# Side-chain swaps in a minibinder against a CRP/FNR family regulator

The site on this CRP/FNR family transcriptional regulator from Bacillaceae poses a problem of mixed chemistry. Its largely helical surface presents leucine, methionine and phenylalanine alongside charged side chains, so a binder must cover nonpolar groups while compensating any polar ones it deprives of water. The starting design is a 64-residue minibinder that meets the site with two helices and their connecting loop. All effects on binding, like the structures themselves, are computed and have not been measured.

Target sequence: MSSTCNHSYRGCVAGVPIFNHLEAEDLDEIMKTVHSSTYQKGEHLYHAGDTLGALYIVHKGKVRIYRMNEEGKEQLVRLLSAGDFTGELALFTNKKEEAYAEVVEDAQVCRITQDDLHSFLMQYPTIALKIMQEFATRLDTAETQTALFAQERVETRIAKYLLTCTENNTARLTMTKRDLASYLGTTPETISRRFSDMERSGIIQKQDSRTFLILDQVQLEEL

Starting binder sequence: SPPTPAEAEDDAAFAPFVERLNARHERYLRRLGYSPSDIREILEYFTPLLYLYHAQEREKRRRQ

The two are predicted to dock like this:
């Protein structure tokens, strides 16, 4: 059972792009109303159908945002890590939340209630500008992903993903193969088949479930 | 007191920036599946805040 802490954490907001431009005194004022909680892997911040009354900020850990289609399959929307936030759009409409937020690494998450957020936006309207800039960033990322899907084979999309998470010839996956399938617009079975094909071809070598040695970066880049 | 002609002109010069932000914001919200009426509600919430930001920045410049 996660415990709710009544103490505010300055660190929750100081590193978050929508607040990190504020002076220390202003950050202290915001922190007086922030409520922090710990979550274990598998717990949800919220479910589809909930009426959200808060903005959620990830201080530590990781959270996945996903939707369910009519067939009951999960569709990954976003992966959140420290400094990321969610829940903001439901604060501005009467609609219930359409996505789930599930903790996937033990997390510390801060909440700002709808009323407090509205007060902060009136007092510090630069926060509104920063929120809209964050949405522009999310849009650019999503449009880049759509262009990749329209133009490229699944093998190419996997190769480009691996290159983005490679350091010193070692690729470390940032998500499960199930989430990666959703992220790349394919199935987990296809992901597994393509990874196996790349191993057989001598392009990669599995080190563990999330770690792969890149044996032939030139061939990977050409996929 | 009513806004000066200079303040009104300054707000009008800010409007193209607001229009570009709102257009990108609307595209993002459509991608998330929001209805036109929900999008309008969200944009109507943020737009006055952008002009409040602009007015505060104008006042800061006057006092420096």
């Amino acid at each position: 059972m996660s415990s709710t802490c009544n103490h505010s954490y300055r660190g929750c907001v100081a590193g978050v792009p929508i607040f990190n431009h504020l002076e220390a005194e202003d950050l202290d004022e915001i922190m007086k109303t922030v409520h922090s909680s710990t979550y274990q892997k598998g717990e949800h911040l919220y479910h589809a159908g909930d009426t959200l009354g808060a903005l959620y900020i990830v201080h530590k850990g990781k959270v996945r945002i996903y939707r369910m289609n009519e067939e009951g399959k999960e569709q990954l929307v976003r992966l959140l890590s420290a400094g990321d936030f969610t829940g903001e759009l439901a604060l501005f409409t009467n609609k219930k939340e359409e996505a789930y937020a599930e903790v996937v690494e033990d997390a510390q998450v801060c909440r700002i209630t709808q009323d407090d957020l509205h007060s902060f936006l009136m007092q510090y309207p630069t926060i509104a500008l920063k929120i809209m800039q964050e949405f522009a960033t999310r849009l650019d990322t999503a449009e880049t992903q759509t262009a990749l899907f329209a133009q490229e084979r699944v093998e190419t999309r996997i190769a480009k993903y691996l290159l983005t998470c490679t350091e010193n010839n070692t690729a470390r996956l940032t998500m499960t193969k199930r989430d990666l399938a959703s992220y790349l617009g394919t199935t987990p079975e296809t992901i597994s088949r393509r990874f196996s094909d790349m191993e057989r071809s001598g392009i990669i070598q599995k080190q563990d479930s999330r770690t792969f040695l890149i044996l032939d970066q030139v061939q990977l880049e050409e996929l | 007191s009513p806004p000066t002609p200079a303040e009104a002109e300054d707000d009008a010069a800010f409007a193209p920036f607001v229009e570009r932000l709102n257009a990108r914001h609307e595209r993002y919200l459509r991608r998330l599946g929001y209805s036109p009426s929900d999008i309008r509600e969200i944009l109507e919430y943020f737009t006055p805040l952008l002009y409040l930001y602009h007015a505060q920045e104008r006042e800061k410049r006057r006092r420096q």

Each design makes one swap in the reference, the best binder so far, and is compared with it. The starting design is the first reference.

## 1. Phe17 to Pro

Phe17, in the binder's first helix, rests against target Leu129. With proline here, predicted affinity falls. Pro17 makes no lasting contact, the binder shifts, and binder Arg27 loses its salt bridge to target Glu143, although nearby residues find new packing. Removing the ring and a helical backbone hydrogen bond may both contribute.

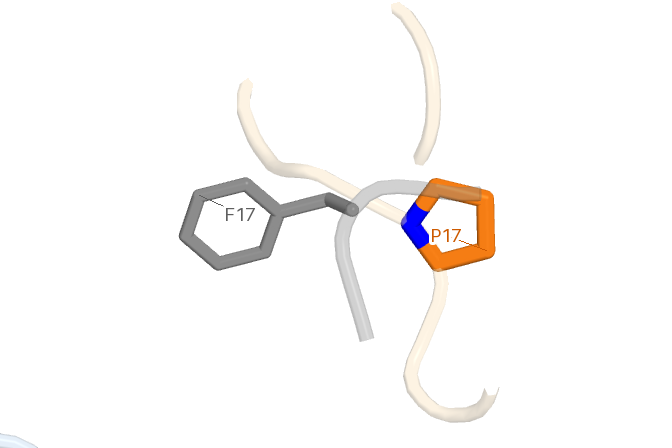
Phe17 to Pro, with the old binder laid onto the new pose, the old side chain gray and the new one orange; target residues, blue in other close-ups, are too distant to draw. Here and below, any dashes link polar atoms that lie close in one sampled model; the text follows the consensus of the predictions, so the two can differ.

## 2. Tyr53 to Phe

In the second helix, Tyr53 covers target Pro125, Thr126 and Leu129. Predicted affinity falls when its hydroxyl is removed. Phenylalanine keeps the same partners, while binder Leu52 loses contact with target Met122. The hydroxyl may suit this edge of the interface, but the contacts show no specific role for it.

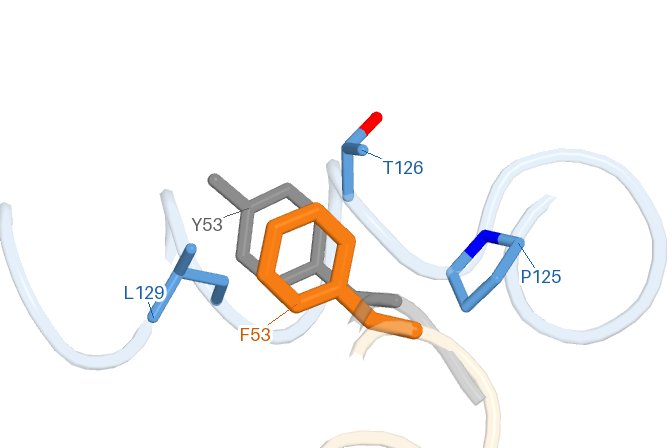
Tyr53 to Phe beside target Pro125, Thr126 and Leu129.

## 3. Glu41 to Asn

Glu41, in the second helix, only grazes target Phe92, Thr93 and Asn94. The swap to asparagine brings a fall in predicted affinity. Asn41 has no persistent target contact. Since little contact was there to lose, asparagine's weaker tendency to form a helix is a plausible cause.

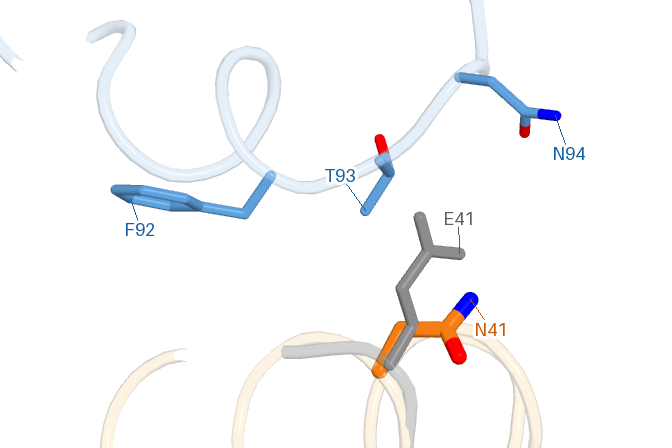
Glu41 to Asn near target Phe92, Thr93 and Asn94.

## 4. Phe46 to Tyr

Phe46 projects from the second helix into a cluster of target Phe92, Ala128, Ile131 and Met132. Predicted affinity falls with tyrosine. The ring still meets all these residues, so the likely cost is placing a hydroxyl in nonpolar surroundings without a hydrogen-bond partner.

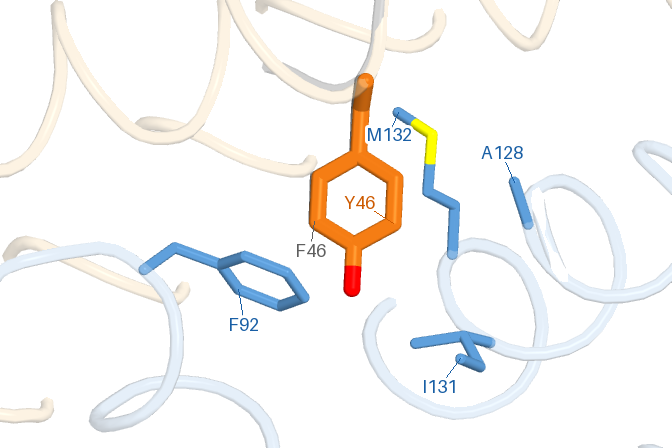
Phe46 to Tyr among target Phe92, Ala128, Ile131 and Met132.

## 5. Tyr34 to Gln

Tyr34 sits in the binder's loop and leans on target Leu89. With glutamine, predicted affinity rises, and this design becomes the reference. Gln34 only brushes Leu89, so the contacts do not explain the gain. A flexible polar side chain may be easier for the loop to accommodate.

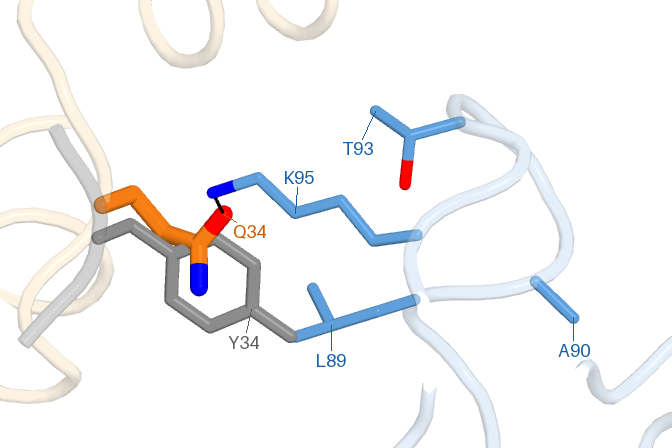
Tyr34 to Gln with target Leu89, Ala90, Thr93 and Lys95.

## 6. Leu32 to Glu

Leu32, near the end of the first helix, also touches target Leu89. Predicted affinity rises with glutamate, which joins Gln34 in the reference. Glu32 retains that contact, forms a salt bridge with target Arg78 and makes a backbone hydrogen bond to target Arg67. The acid probably benefits from positive charge that leucine could not use.

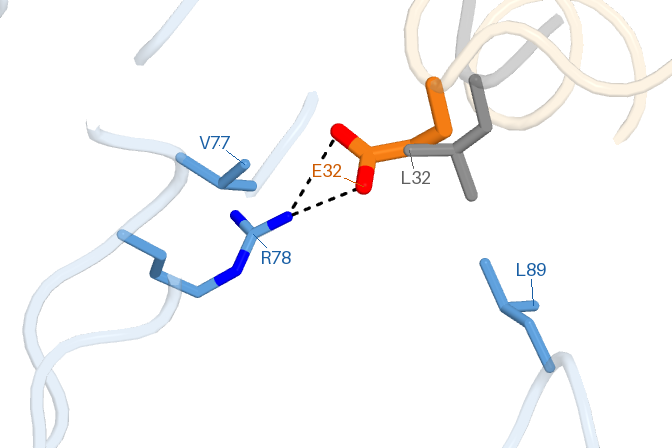
Leu32 to Glu beside target Val77, Arg78 and Leu89.

## 7. Glu41 to Gln

In the current reference, binder Glu41 lies against target Thr93. Swapping its acid for an amide leaves predicted affinity about level, and the reference stands. Gln41 keeps the contact. Together with the asparagine result, this suggests that length or helix preference matters more here than charge.

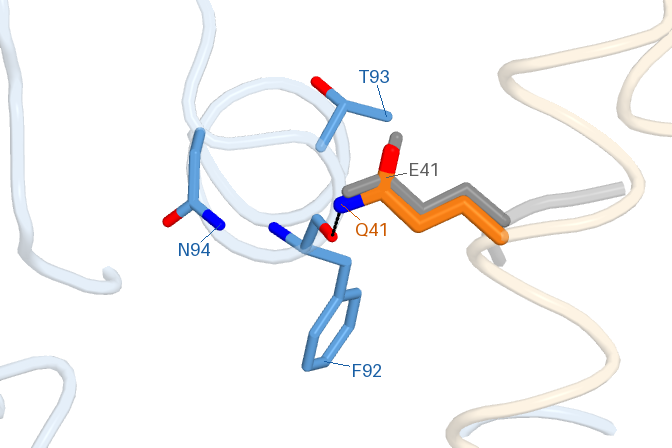
Glu41 to Gln near target Phe92, Thr93 and Asn94.

## 8. Ser35 to Met

Ser35, in the loop, has no regular partner on the target. Predicted affinity falls sharply with methionine. This design cannot be placed reliably on the target, so its contacts are unknown. One possibility is that the small serine supports the turn into the second helix, as serines often do by capping a helix.

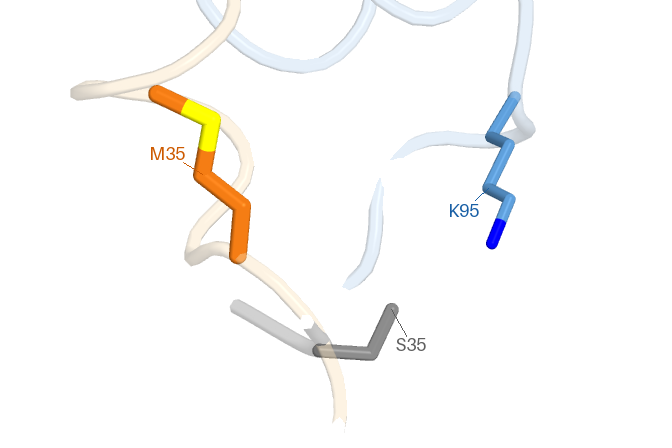
Ser35 to Met near target Lys95, with the variant laid onto the earlier design's pose.

## 9. Leu49 to Arg

Leu49, in the second helix, fits against target Leu121, Met122 and Ala128. When arginine replaces it, predicted affinity falls. Arg49 retains only Ala128, and binder Tyr45 loses its hydrogen bond to target His118. Despite some contacts gained elsewhere, a charged side chain appears poorly suited to this nonpolar patch.

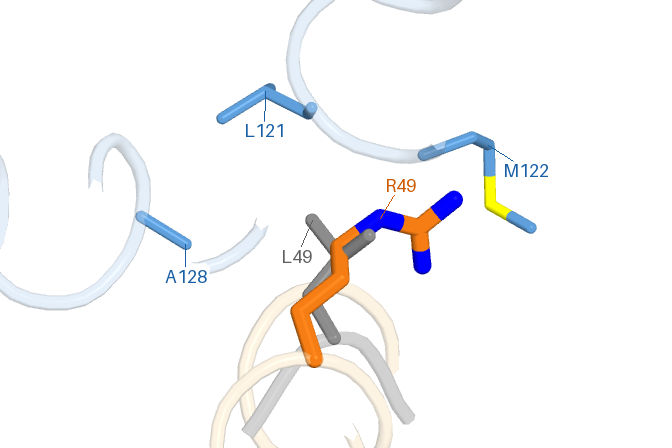
Leu49 to Arg with target Leu121, Met122 and Ala128.

## 10. Arg58 to Ile

Arg58 lies late in the second helix, without sustained target contact. Predicted affinity is essentially unchanged by isoleucine, and the swap is not kept. Ile58 also stays clear of the target, which probably explains why such different chemistry is tolerated.

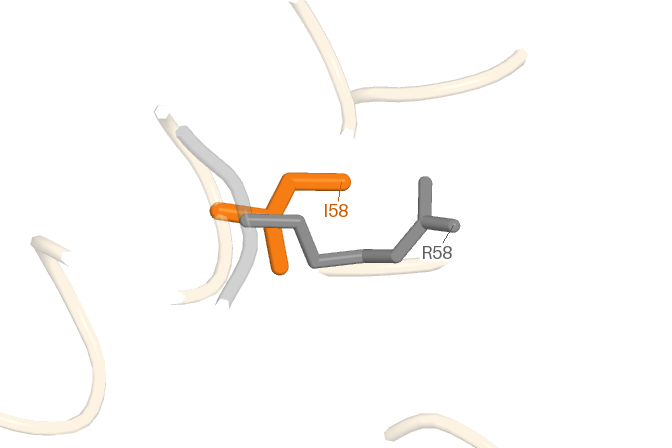
Arg58 to Ile, with no target residue near enough to draw.

## 11. Asn22 to Ala

Asn22, in the first helix, makes glancing contact with target Met132. Predicted affinity falls on shortening it to alanine. Ala22 touches Met132 just as lightly, but contacts shift elsewhere: binder Tyr45 trades its hydrogen bond to target His118 for packing, and binder Glu32 leaves target Leu89. The effect may therefore be indirect.

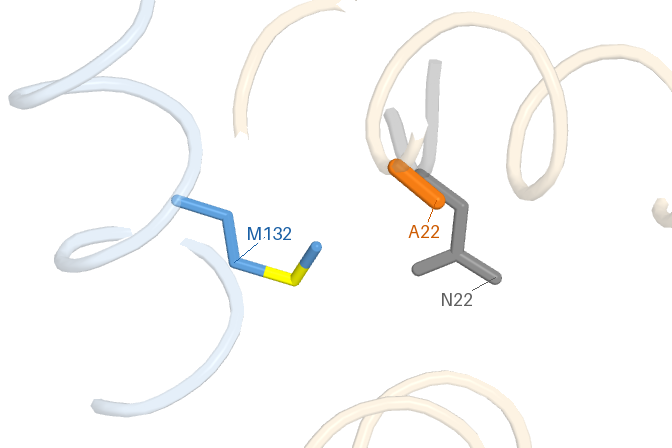
Asn22 to Ala beside target Met132.

## 12. Ile42 to Phe

Ile42, in the second helix, sits against target Thr93. Phenylalanine produces a large fall in predicted affinity. The ring reaches target Leu89, Phe92 and Phe135 instead, and binder Asp38 also loses contact with Thr93. Although it touches more of the target, the bulky ring probably disturbs how the helix seats.

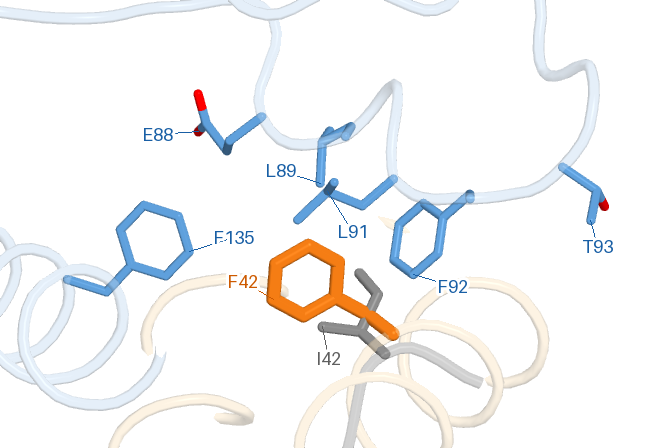
Ile42 to Phe among target residues including Leu89, Phe92, Thr93 and Phe135.

## 13. His25 to Val

His25 faces target Met132 and Phe135 from the first helix. Predicted affinity rises markedly with valine, and this design becomes the reference. Val25 keeps both partners, while binder Leu21 gains contact with Met132 and binder Tyr28 hydrogen-bonds to target Arg78. A compact nonpolar residue likely avoids burying histidine's polar ring and lets its neighbours settle.

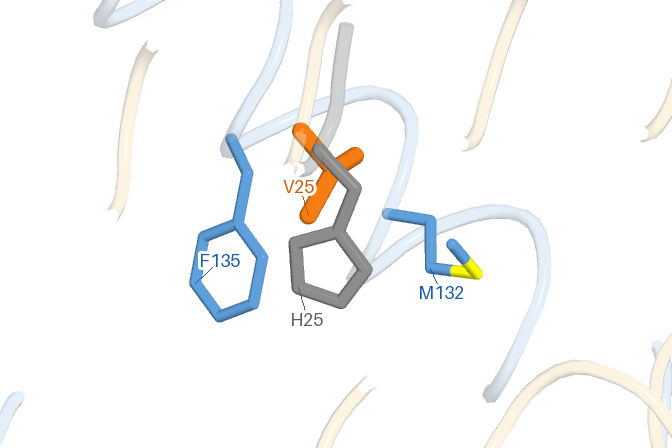
His25 to Val against target Met132 and Phe135.

## 14. Arg27 to Lys

Arg27, in the first helix, lies along target Leu139 and pairs with target Glu143. Predicted affinity holds about steady with lysine, so arginine stays. Lys27 preserves both the packing and the salt bridge, suggesting that either long, positive side chain serves.

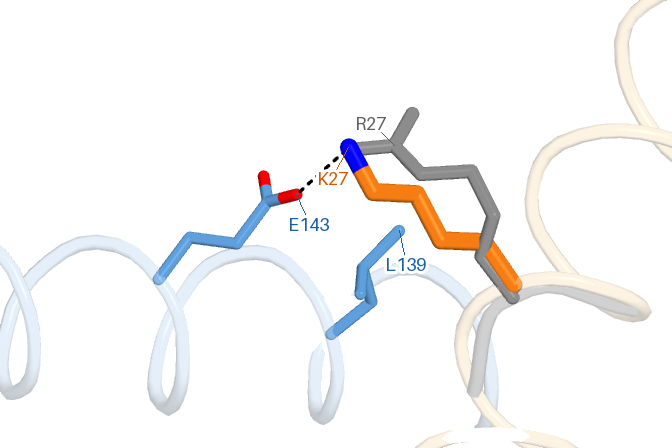
Arg27 to Lys with target Leu139 and Glu143.

## 15. Glu32 to Asp

Binder Glu32 has a salt bridge to target Arg78 and a backbone hydrogen bond to target Arg67. The shorter acid makes little difference to predicted affinity, and glutamate is retained. Asp32 keeps the hydrogen bond and moves its salt bridge to Arg67. The neighbouring arginines apparently accommodate either length of acid.

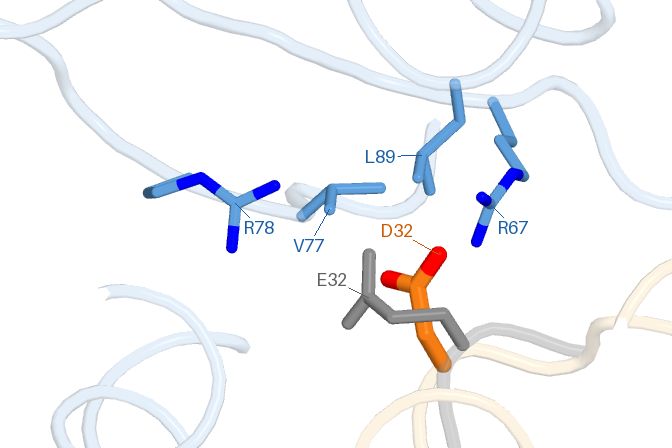
Glu32 to Asp with target Arg67, Val77, Arg78 and Leu89.

## 16. Leu50 to Asp

Leu50, in the second helix, contacts target Leu129 and Met132. With aspartate, predicted affinity falls steeply. Asp50 keeps only Leu129, and binder Glu32 loses its backbone hydrogen bond to target Arg67. The likely penalty combines lost packing with an unpaired charge on a hydrophobic surface.

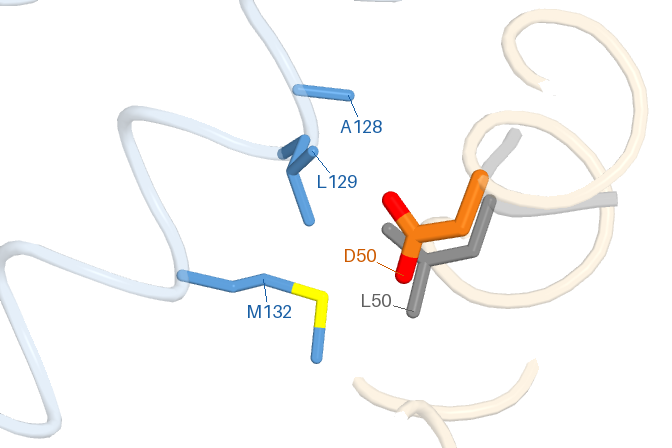
Leu50 to Asp near target Ala128, Leu129 and Met132.

## 17. Val25 to Phe

Binder Val25 nestles against target Met132 and Phe135. Predicted affinity falls a long way with phenylalanine. Both contacts persist, but binder Tyr28 loses its hydrogen bond to target Arg78, and binder Gln34 parts from target Leu89. Histidine and phenylalanine both fare much worse than valine, suggesting a size limit that hydrophobicity cannot offset.

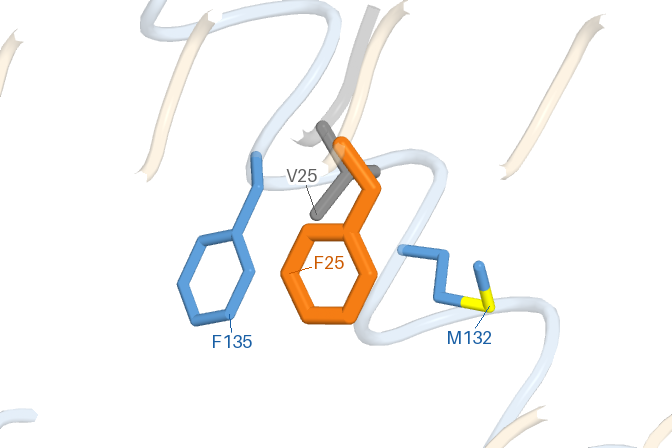
Val25 to Phe against target Met132 and Phe135.

## 18. Asp38 to Glu

Asp38, early in the second helix, touches target Thr93 and forms a salt bridge with target Lys95. Predicted affinity stays about the same with glutamate, and the reference is unchanged. Glu38 maintains both interactions, though binder Gln34 loses its packing against target Leu89. Either acid appears able to reach the lysine.

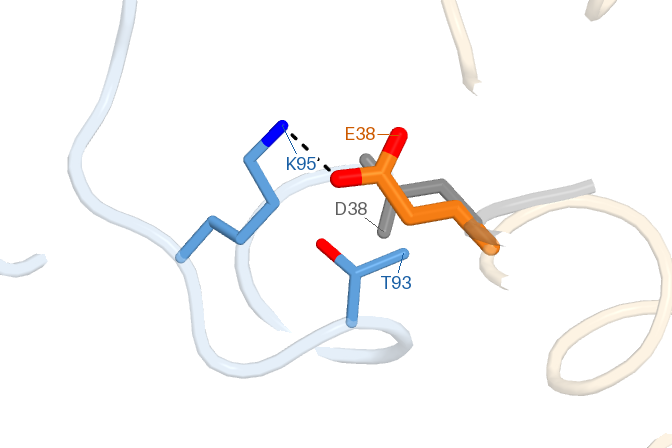
Asp38 to Glu beside target Thr93 and Lys95.

## The final design and what the target favors

The best design carries Tyr34 to Gln, Leu32 to Glu and His25 to Val. Its predicted affinity is far above that of the start, and its interface is modelled with confidence.

Final binder sequence: SPPTPAEAEDDAAFAPFVERLNARVERYLRREGQSPSDIREILEYFTPLLYLYHAQEREKRRRQ

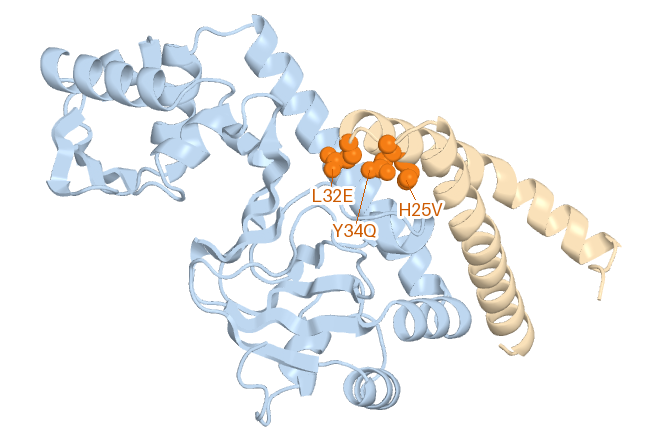
The final complex, with the target pale blue, the binder pale orange and the side chains that differ from the start as orange spheres.

The predictions favor a closely fitted nonpolar core over target Phe92, Ala128, Leu129, Met132 and Phe135 and their neighbours. On the binder, this means compact valine at 25, isoleucine at 42, phenylalanine at 17 and 46, and leucine at 49 and 50. Tyrosine is preferred to phenylalanine at 53, the reverse of 46. Binder Tyr28 and Tyr45 add packing and hydrogen bonds, though neither was swapped.

Around the core, the models favor complementary charge. Either acid at binder position 32 suits target Arg67 and Arg78, either acid at 38 pairs with target Lys95, and arginine or lysine at 27 pairs with target Glu143. The binder's loop does better with glutamine at 34 and serine at 35, while position 41 accepts glutamate or glutamine.

The predictions argue against rings at binder positions 25 and 42, charge at 49 and 50, and proline at 17. They also caution against treating residues with little target contact as free to change: position 58 tolerates a swap, but predicted affinity falls with alanine at 22, methionine at 35 and asparagine at 41.